Q: What is the starting design, and how does it sit on its target?

A: It is a nanobody against the Flp pilus assembly protein TadG from the Terrabacteria group, possibly a single domain of it. All structures and binding outcomes here are computed, not measured.

Target: MATFIVSSDSFSGHVFASQVGVKAEDLRARTDGDGANKLTDGKAQWRTGLSGLILDEQGNVIREDQGITVAILSKVDILRNVDYKLVGTIRVTPYVTNNNRQGLSIIADSVVPVKGNEQK

Starting nanobody: QVQLVESGGGLVQAGGSLRLSCAASGSISRILAMGWYRQAPGKQRDFLAVIFLNGLTLYADSVKGRFTISRDNAKNTAYLQMNSLKVEDTAVYYCAAISISNPDELYWGQGTQVTVSS

Predicted structure:
Amino acid sequence: MATFIVSSDSFSGHVFASQVGVKAEDLRARTDGDGANKLTDGKAQWRTGLSGLILDEQGNVIREDQGITVAILSKVDILRNVDYKLVGTIRVTPYVTNNNRQGLSIIADSVVPVKGNEQK
Amino acid sequence: QVQLVESGGGLVQAGGSLRLSCAASGSISRILAMGWYRQAPGKQRDFLAVIFLNGLTLYADSVKGRFTISRDNAKNTAYLQMNSLKVEDTAVYYCAAISISNPDELYWGQGTQVTVSS
């Protein structure tokens, strides 16, 4: 699969949030079919559980961008119902689900909360 | 067997515009992504833009704001609208695609020349 490498501003129209949250120590790495950790630049790819949310021009969420999965290379706490932005070099890889639908795998260096926007 | 045919290249003055088209044909069921790359003489092939089936677009920083990618899924065709062209944009422009039927391969077109004169 082709991987597209872009900067984080390519997702300026998105925020990323989880309804559950996860502590950094509880993040689980992505694994290959043999159970070995998948690596990017020698680092594990930590599953965040974040959903991609599309914003309008006023910053309101319009809808969920279905099929997006987000992993990070540096662990951080993912707080429940906090909006995040992607940080660093962003790697985007399309894949095919079992239902023959498109998924997008996003790997970011990390994520940061949207400062001053936790409540709106 | 996916074939990609680019069109719309040519000679244009700096500051001008061109619209490139890329039509996919052959034994295809669905195109997951369509994109554009370019290669100037003596340089590597550079990523420019990609559009995914869900409508997400990604751009290289060098063309963001000047180039716009779009697609017509019914025709399996992608378009690259190129505005405010510079002499540095002179290159062979290649269409690329990822098909669901062979997702491990990136299919390439033959390329179309774009020449920007000062």
């Amino acid at each position: 699969m082709a991987t597209f490498i872009v900067s984080s501003d390519s997702f300026s129209g998105h925020v990323f949030a989880s309804q559950v949250g996860v502590k950094a120590e509880d993040l689980r790495a992505r694994t290959d079919g043999d159970g070995a950790n998948k690596l990017t630049d020698g680092k594990a790819q930590w599953r965040t559980g974040l959903s991609g949310l599309i914003l309008d021009e006023q910053g309101n969420v319009i809808r969920e961008d279905q099929g997006i999965t987000v992993a990070i290379l540096s662990k951080v706490d993912i707080l429940r119902n906090v909006d995040y932005k992607l940080v660093g070099t962003i790697r985007v890889t399309p894949y095919v689900t079992n239902n023959n639908r498109q998924g997008l795998s996003i790997i970011a260096d990390s994520v940061v909360p949207v400062k001053g926007n936790e409540q709106k | 067997q996916v074939q990609l045919v680019e069109s719309g290249g040519g000679l244009v003055q700096a500051g001008g515009s061109l619209r490139l088209s890329c039509a996919a044909s052959g034994s295809i069921s669905r195109i997951l992504a369509m994109g554009w790359y370019r290669q100037a003489p003596g340089k590597q092939r550079d990523f420019l833009a990609v559009i995914f089936l869900n409508g997400l677009t990604l751009y290289a920083d060098s063309v963001k704001g000047r180039f716009t990618i779009s697609r017509d899924n019914a025709k399996n065709t992608a378009y690259l609208q190129m505005n405010s062209l510079k002499v540095e944009d002179t290159a062979v422009y290649y269409c690329a695609a990822i098909s669901i039927s062979n997702p491990d391969e990136l299919y390439w077109g033959q390329g179309t020349q774009v020449t920007v004169s000062s």

Numbering is sequential along each chain, not an antibody scheme. Binder F47, V50, F52 and I98 gather around target F4. In CDR2, F52, L56 and L58 cover a hydrophobic patch of target V6, F11, V92, P94 and L104. Binder R30 and L53 hydrogen-bond to target N100 and Q102 respectively, while CDR3 reaches the target's N-terminus.

Q: What does Y59H/D104E do? Binder Y59 grazes target V6 and S10, and D104 grazes M1.

A: The variant is predicted to bind better and becomes the baseline. H59 stays peripheral, but E104 hydrogen-bonds to the backbone of target M1, plausibly thanks to its longer reach. Contacts also change elsewhere, with binder L32 gaining target P94 and A33 gaining F4, so neither mutation can take sole credit.

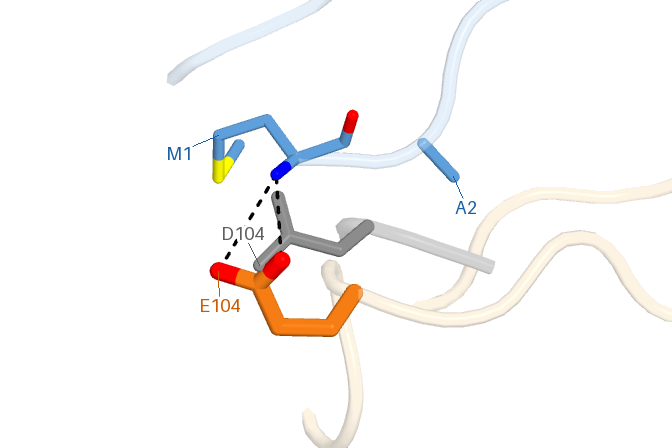
D104E near target M1 and A2, with the old side chain gray, the new one orange and target residues blue. Here and below, any dashes link polar atoms that lie close in one sampled model; the text counts only contacts that most of the models share.

Q: And L32Y/L106V? Binder L32 lies against target P94 and V96 and has a backbone hydrogen bond to Q102, while L106 rests on F4.

A: Computed binding drops sharply. Y32 bonds to the backbone of target Y95, but the nanobody sits differently, and binder V106, A33 and Y37 all lose target F4. A bulky ring at 32 and a shorter chain at 106 may together unseat it.

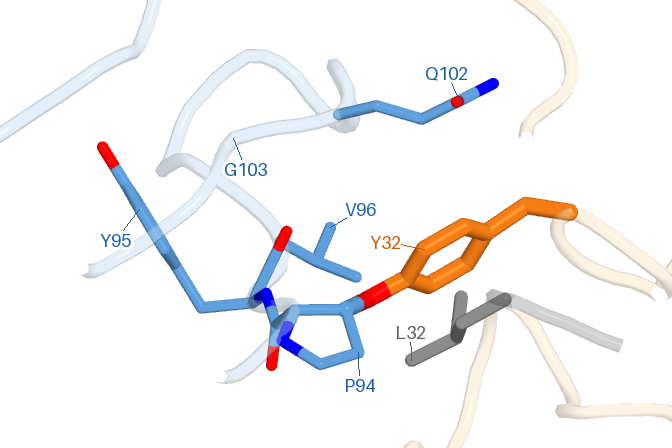
L32Y beside target P94, Y95, V96 and Q102.

Q: Binder L56 skims target H14, D65 and L104, and L58 lies against S10 and F11. What about L56W/L58H?

A: This is predicted to bind far worse, with no reliable placement from which to read contacts. Tryptophan may be too large, or histidine too polar for the surface around target F11.

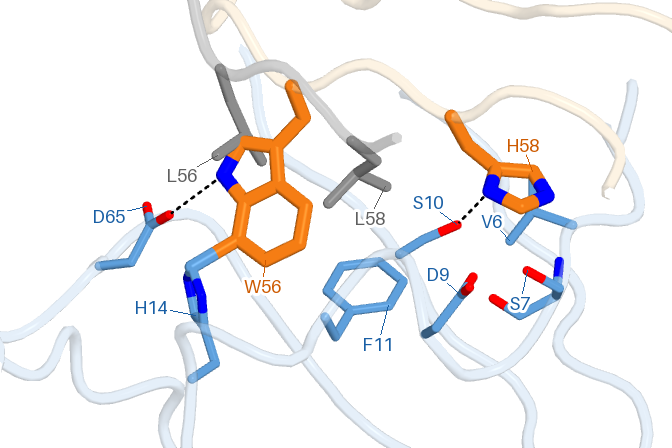
L56W and L58H near target V6, S10, F11, H14 and D65.

Q: What happens with L53S/I100L? Binder L53 bonds to target Q102 through its backbone, and I100 touches V96.

A: Computed binding goes up, and both mutations are carried forward. S53 keeps the backbone bond and adds a side-chain bond to target Q102, while L100 still touches V96. A hydroxyl suits glutamine's amide, a likely reason for the gain, though the mutations are not separated.

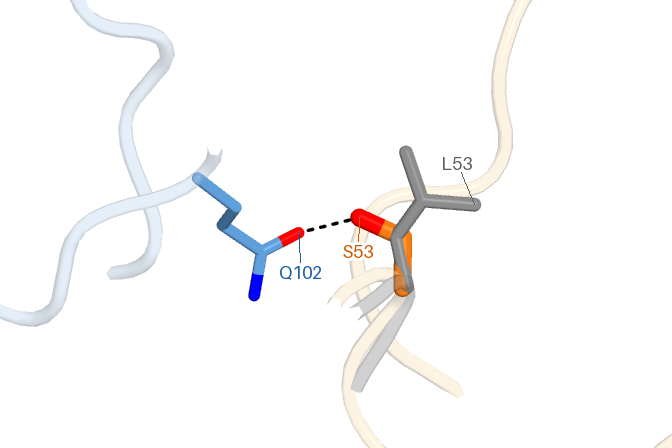
L53S next to target Q102.

Q: How does L32A/S99D fare? Binder L32 meets target P94 and Q102, while S99 has no lasting contact.

A: It is predicted to bind worse. A32 retains both partners, and D99 makes no regular contact. Alanine may bury less of the target's proline, but the contacts do not settle the cause.

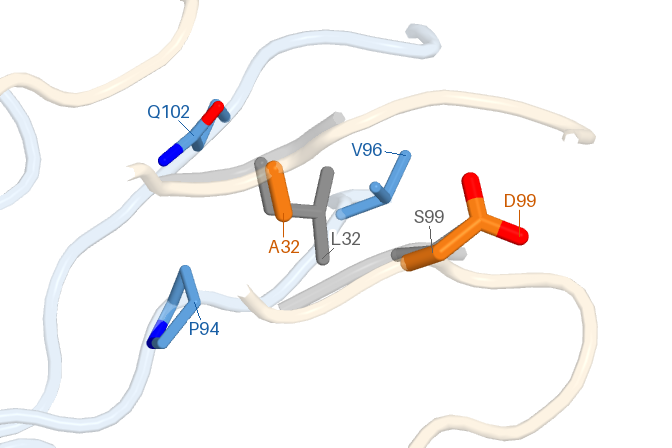
L32A and S99D, with target P94, V96 and Q102.

Q: What of L58T/A96I? Binder L58 covers target V6, S10 and F11, and A96 sits against F4.

A: Computed binding falls steeply, and the nanobody moves. T58 bonds to the backbone of target I5 but gives up S10 and F11, and I96 loses F4. Threonine probably covers too little, while isoleucine may not fit where alanine does.

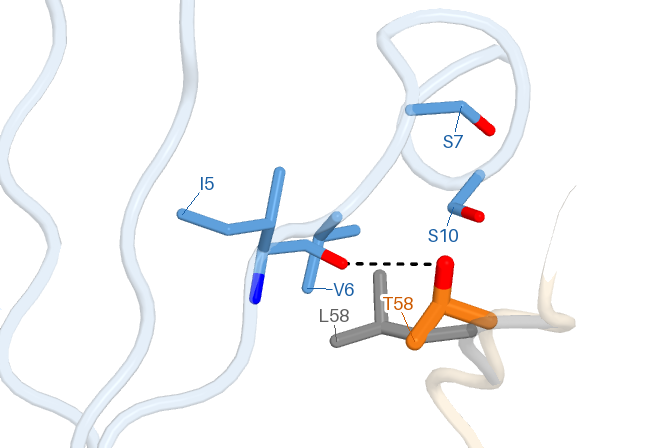
L58T near target I5, V6, S7 and S10.

Q: Suppose L32A/S99D is joined by P103L. Binder P103 touches target M1 and pairs its backbone with A2.

A: Computed binding is about level with the baseline, which stays. L103 keeps proline's contacts and also reaches target Y95, while A32 loses its bond to Q102. Since L32A/S99D alone is predicted to bind worse, P103L appears to make up the deficit, perhaps through extra hydrophobic contact.

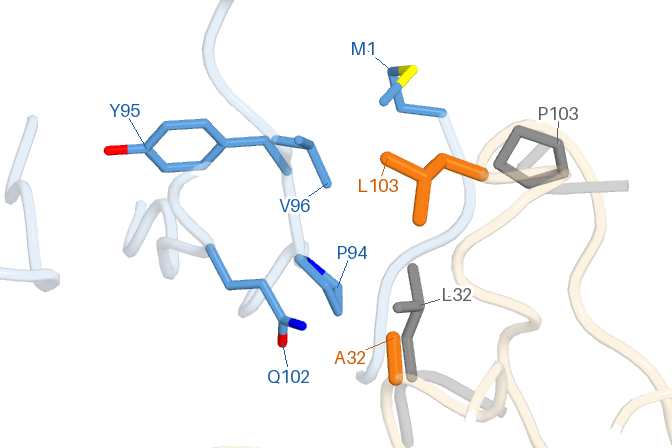
P103L and L32A, with target M1, P94, Y95 and Q102.

Q: And L32R/N54S/A96G? Binder L32 meets target P94 and Q102, N54 brushes Q102, and A96 touches F4.

A: The variant is predicted to bind much worse, and its position on the target is uncertain. Arginine brings charge to a hydrophobic spot and glycine removes a methyl group beside target F4. Either could matter, as could N54S.

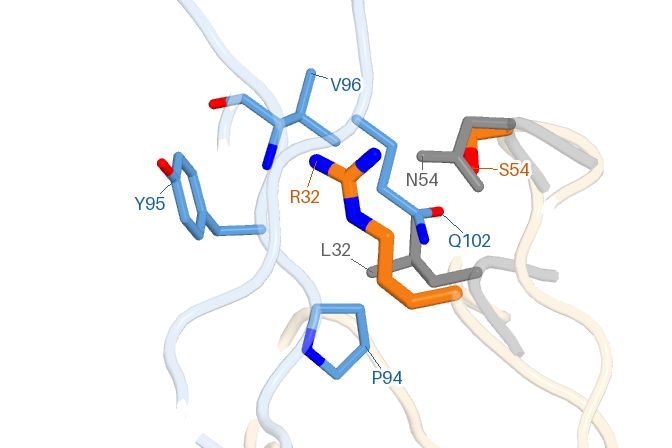
L32R and N54S near target P94, V96 and Q102.

Q: What does L32V/E104V do? Binder L32 again starts on target P94 and Q102, and E104 lightly touches M1 and A2.

A: Computed binding goes down. V32 keeps both partners and V104 leans on target A2, but binder P103 loses M1 and its backbone pairing with A2, and R30 loses its bond to N100. A looser hold on the target's N-terminus may contribute.

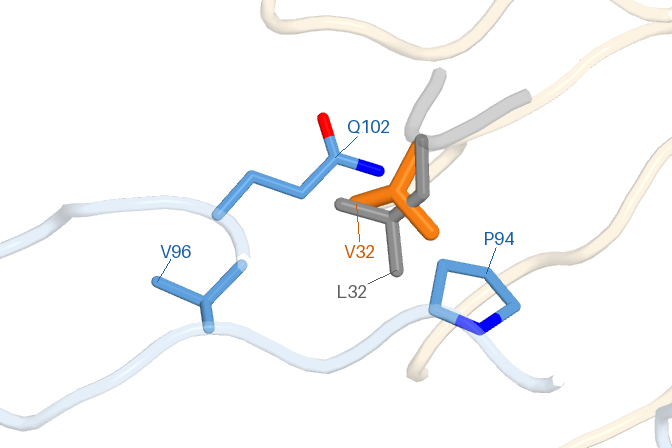
L32V beside target P94, V96 and Q102.

Q: Binder T57 and S99 have no regular partners, and P103 meets target M1 and A2. What about T57I/S99D/P103L?

A: This variant is predicted to bind better and becomes the baseline. L103 preserves both contacts, while I57 and D99 stay off the target. Binder L32 gains target V96, and N54 and L56 settle against target L104. The earlier comparison points to P103L as a contributor, and any effect of the other two is probably indirect.

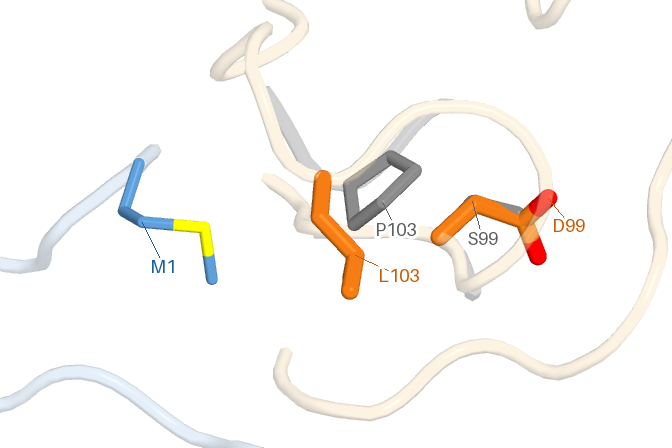
P103L and S99D, with target M1.

Q: How about R30H/F52I/S53Y? Binder R30 bonds to target N100, F52 spans V92, P94 and L104, and S53 bonds to Q102.

A: It is predicted to bind worse. H30 loses its partner, I52 keeps only target L104, and Y53 lies against Q102 without the hydrogen bond. Both the lost polar contacts and the reduced hydrophobic cover could be responsible.

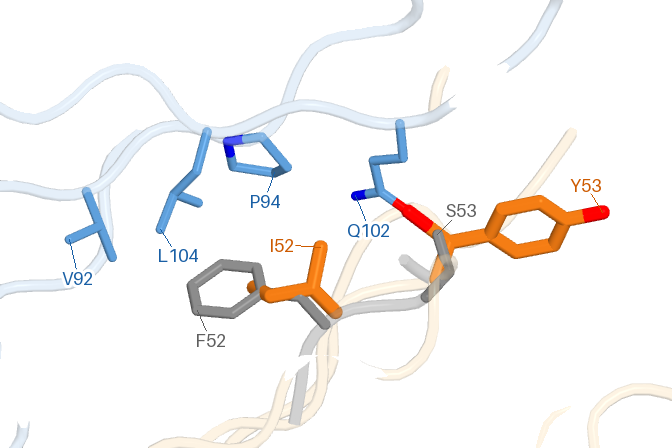
F52I and S53Y near target V92, P94, Q102 and L104.

Q: Binder A33 and A96 both touch target F4. What follows from A33I/A96W?

A: Computed binding declines heavily. I33 moves to target P94 and V96, and W96 touches F4 and P94, but the nanobody is displaced and binder Y37 loses its bond to the backbone of target I5. The alanines probably leave room for F4 that larger residues take away.

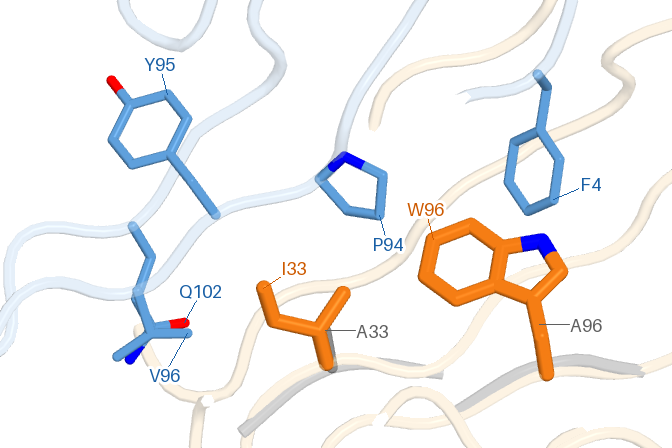
A33I and A96W around target F4, P94 and V96.

Q: And L32Q/F52V? Binder L32 now contacts target P94, V96 and Q102, and F52 covers V92, P94 and L104.

A: The prediction is for far worse binding. Q32 only grazes target P94 and V96, and V52 retains just L104. A polar amide and a small branched chain likely leave the patch around P94 poorly covered.

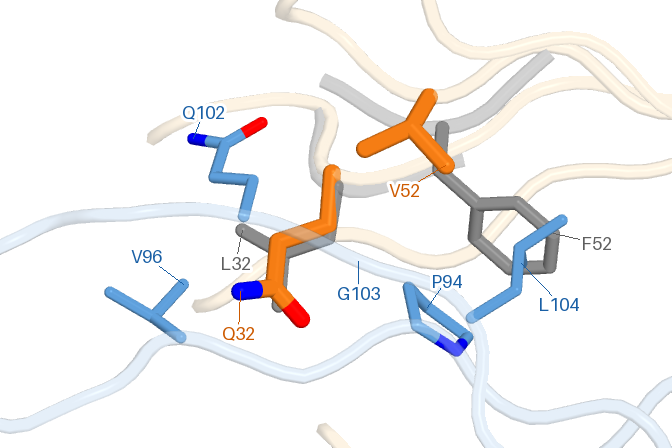
F52V and L32Q near target P94, V96, Q102 and L104.

Q: What about L56F/A97G? Binder L56 rests on target L104, and A97 brushes F4.

A: Computed binding goes down. F56 adds target H14, but binder N54 loses target L104 and I98 loses T3. The ring may disturb its neighbors, or glycine may loosen the base of CDR3.

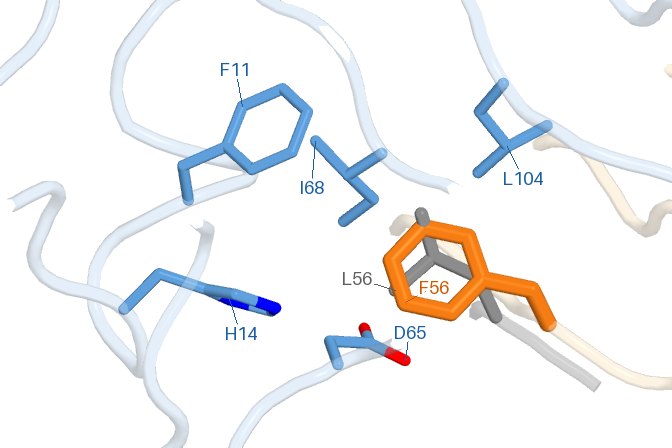
L56F among target F11, H14, D65 and L104.

Q: How does L32Y/S53A/N54Y do? All three original binder residues hydrogen-bond to target Q102, with L32 also on P94 and V96, and N54 on L104.

A: It is predicted to bind much worse. Y32 bonds to the backbone of target G103 and Y54 still touches L104, but all three positions lose their bonds to Q102. Alanine lacks serine's hydroxyl, and the tyrosines may crowd the site.

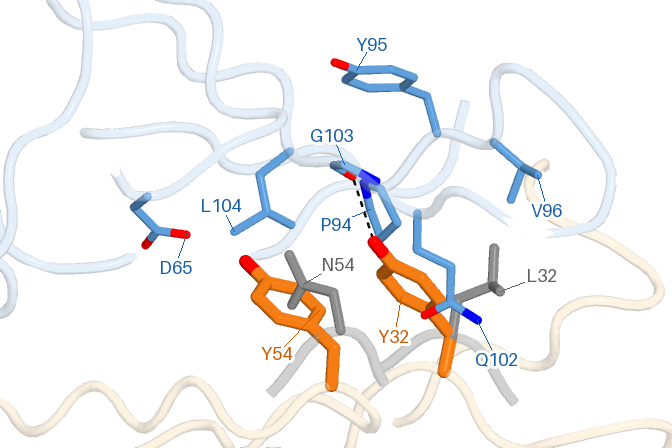
L32Y and N54Y near target P94, Q102, G103 and L104.

Q: What comes of F52P/H59F? Binder F52 spans target V92, P94 and L104, and H59 skims S10.

A: Computed binding is lower. F59 makes a backbone bond to target S10, but P52 keeps only L104, and binder L58 loses target V6 and S10. Like isoleucine and valine, proline seems unable to match the ring's reach.

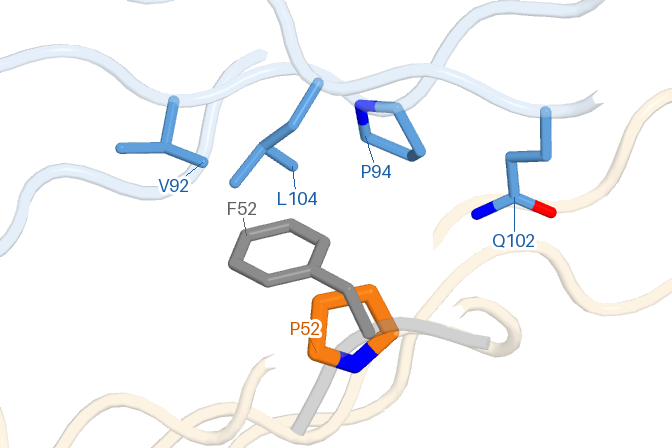
F52P beside target V92, P94 and L104.

Q: And S53N/L103I? Binder S53 bonds to target Q102, and L103 meets M1 and A2.

A: Computed binding is essentially unchanged, so the baseline stays. I103 keeps leucine's contacts, suggesting either hydrophobic shape fits. N53 only brushes target Q102, so serine's bond appears dispensable here.

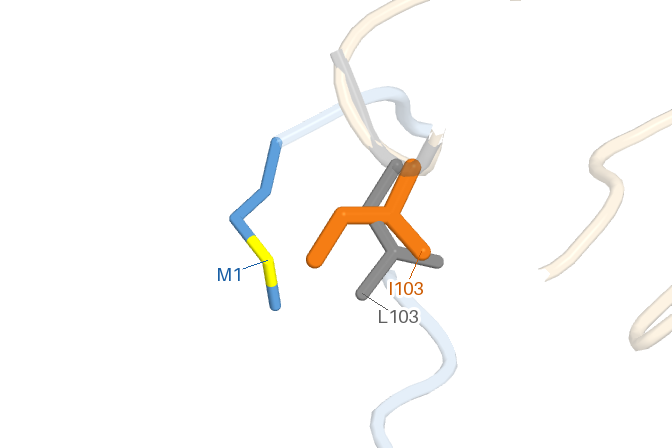
L103I next to target M1.

Q: What does L32A/A33L do? Binder L32 contacts target P94, V96 and Q102, and A33 touches F4.

A: This is predicted to bind far worse. A32 loses target V96, and although L33 reaches both F4 and P94, binder F52 loses P94. Moving the bulk along by one position probably crowds the center while uncovering the edge.

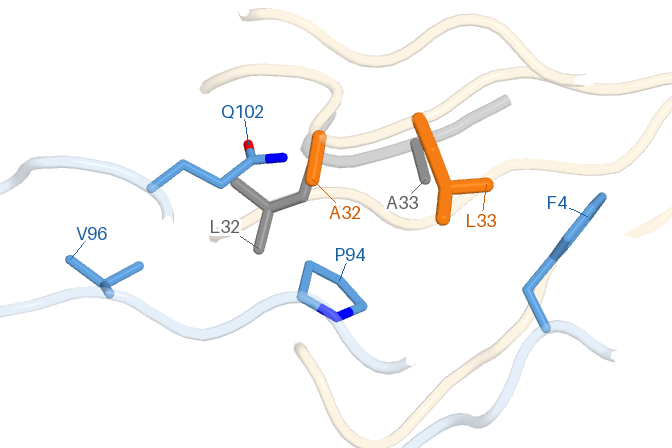
L32A and A33L with target F4, P94, V96 and Q102.

Q: What about L56V/L106I? Binder L56 rests on target L104, and L106 on F4.

A: Computed binding falls a long way. Both partners are kept and I106 adds target A2, while binder N54 loses target L104 and I98 loses T3. These modest changes do not explain so large a drop, though branching close to the backbone may fit poorly.

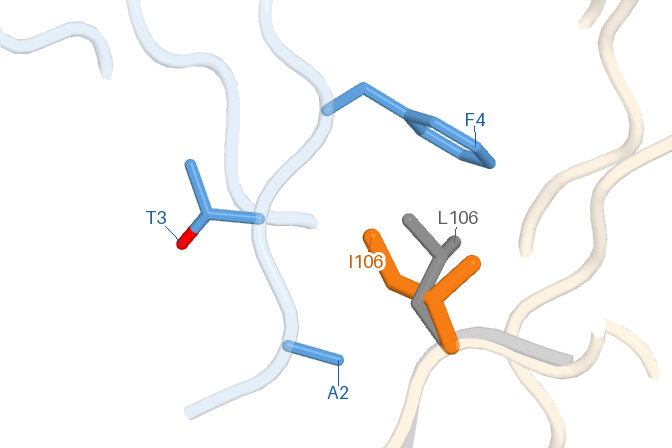
L106I near target A2, T3 and F4.

Q: Which design comes out best overall?

A: The one carrying L53S/T57I/Y59H/S99D/I100L/P103L/D104E. It is predicted to bind far better than the start, with a confidently modelled interface.

Final nanobody: QVQLVESGGGLVQAGGSLRLSCAASGSISRILAMGWYRQAPGKQRDFLAVIFSNGLILHADSVKGRFTISRDNAKNTAYLQMNSLKVEDTAVYYCAAIDLSNLEELYWGQGTQVTVSS

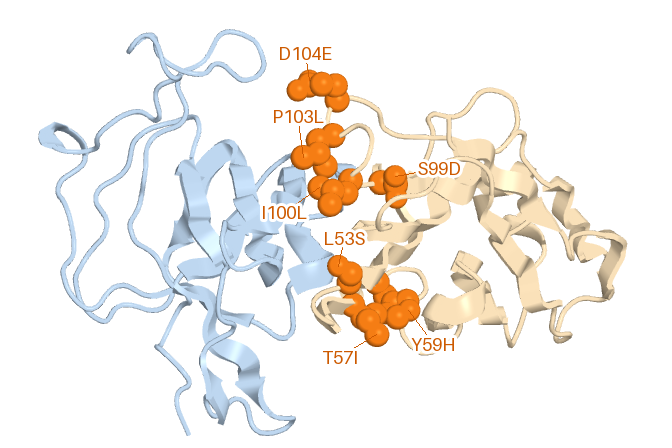
The final complex, with the target pale blue, the binder pale orange and side chains that differ from the start as orange spheres.

Q: What does this target want from a binder?

A: The predictions favor a close hydrophobic fit around target F4, with small alanines at binder 33 and 96 surrounded by Y37, V50, I98 and L106. They favor L32 and F52 over the target's P94 patch, L56 against target L104, and L58 over V6 and F11.

At the edges, they favor binder R30 bonding to target N100, a small polar residue at 53 beside N54 facing Q102, and leucine or isoleucine at 103 with E104 along the target's N-terminus.

Because mutations come in groups, the warnings for individual positions are inferences. The predictions argue against enlarging binder 33 or 96, shrinking 52, making 32 or 58 polar, and replacing the leucines at 32, 56 or 106, even with similar side chains.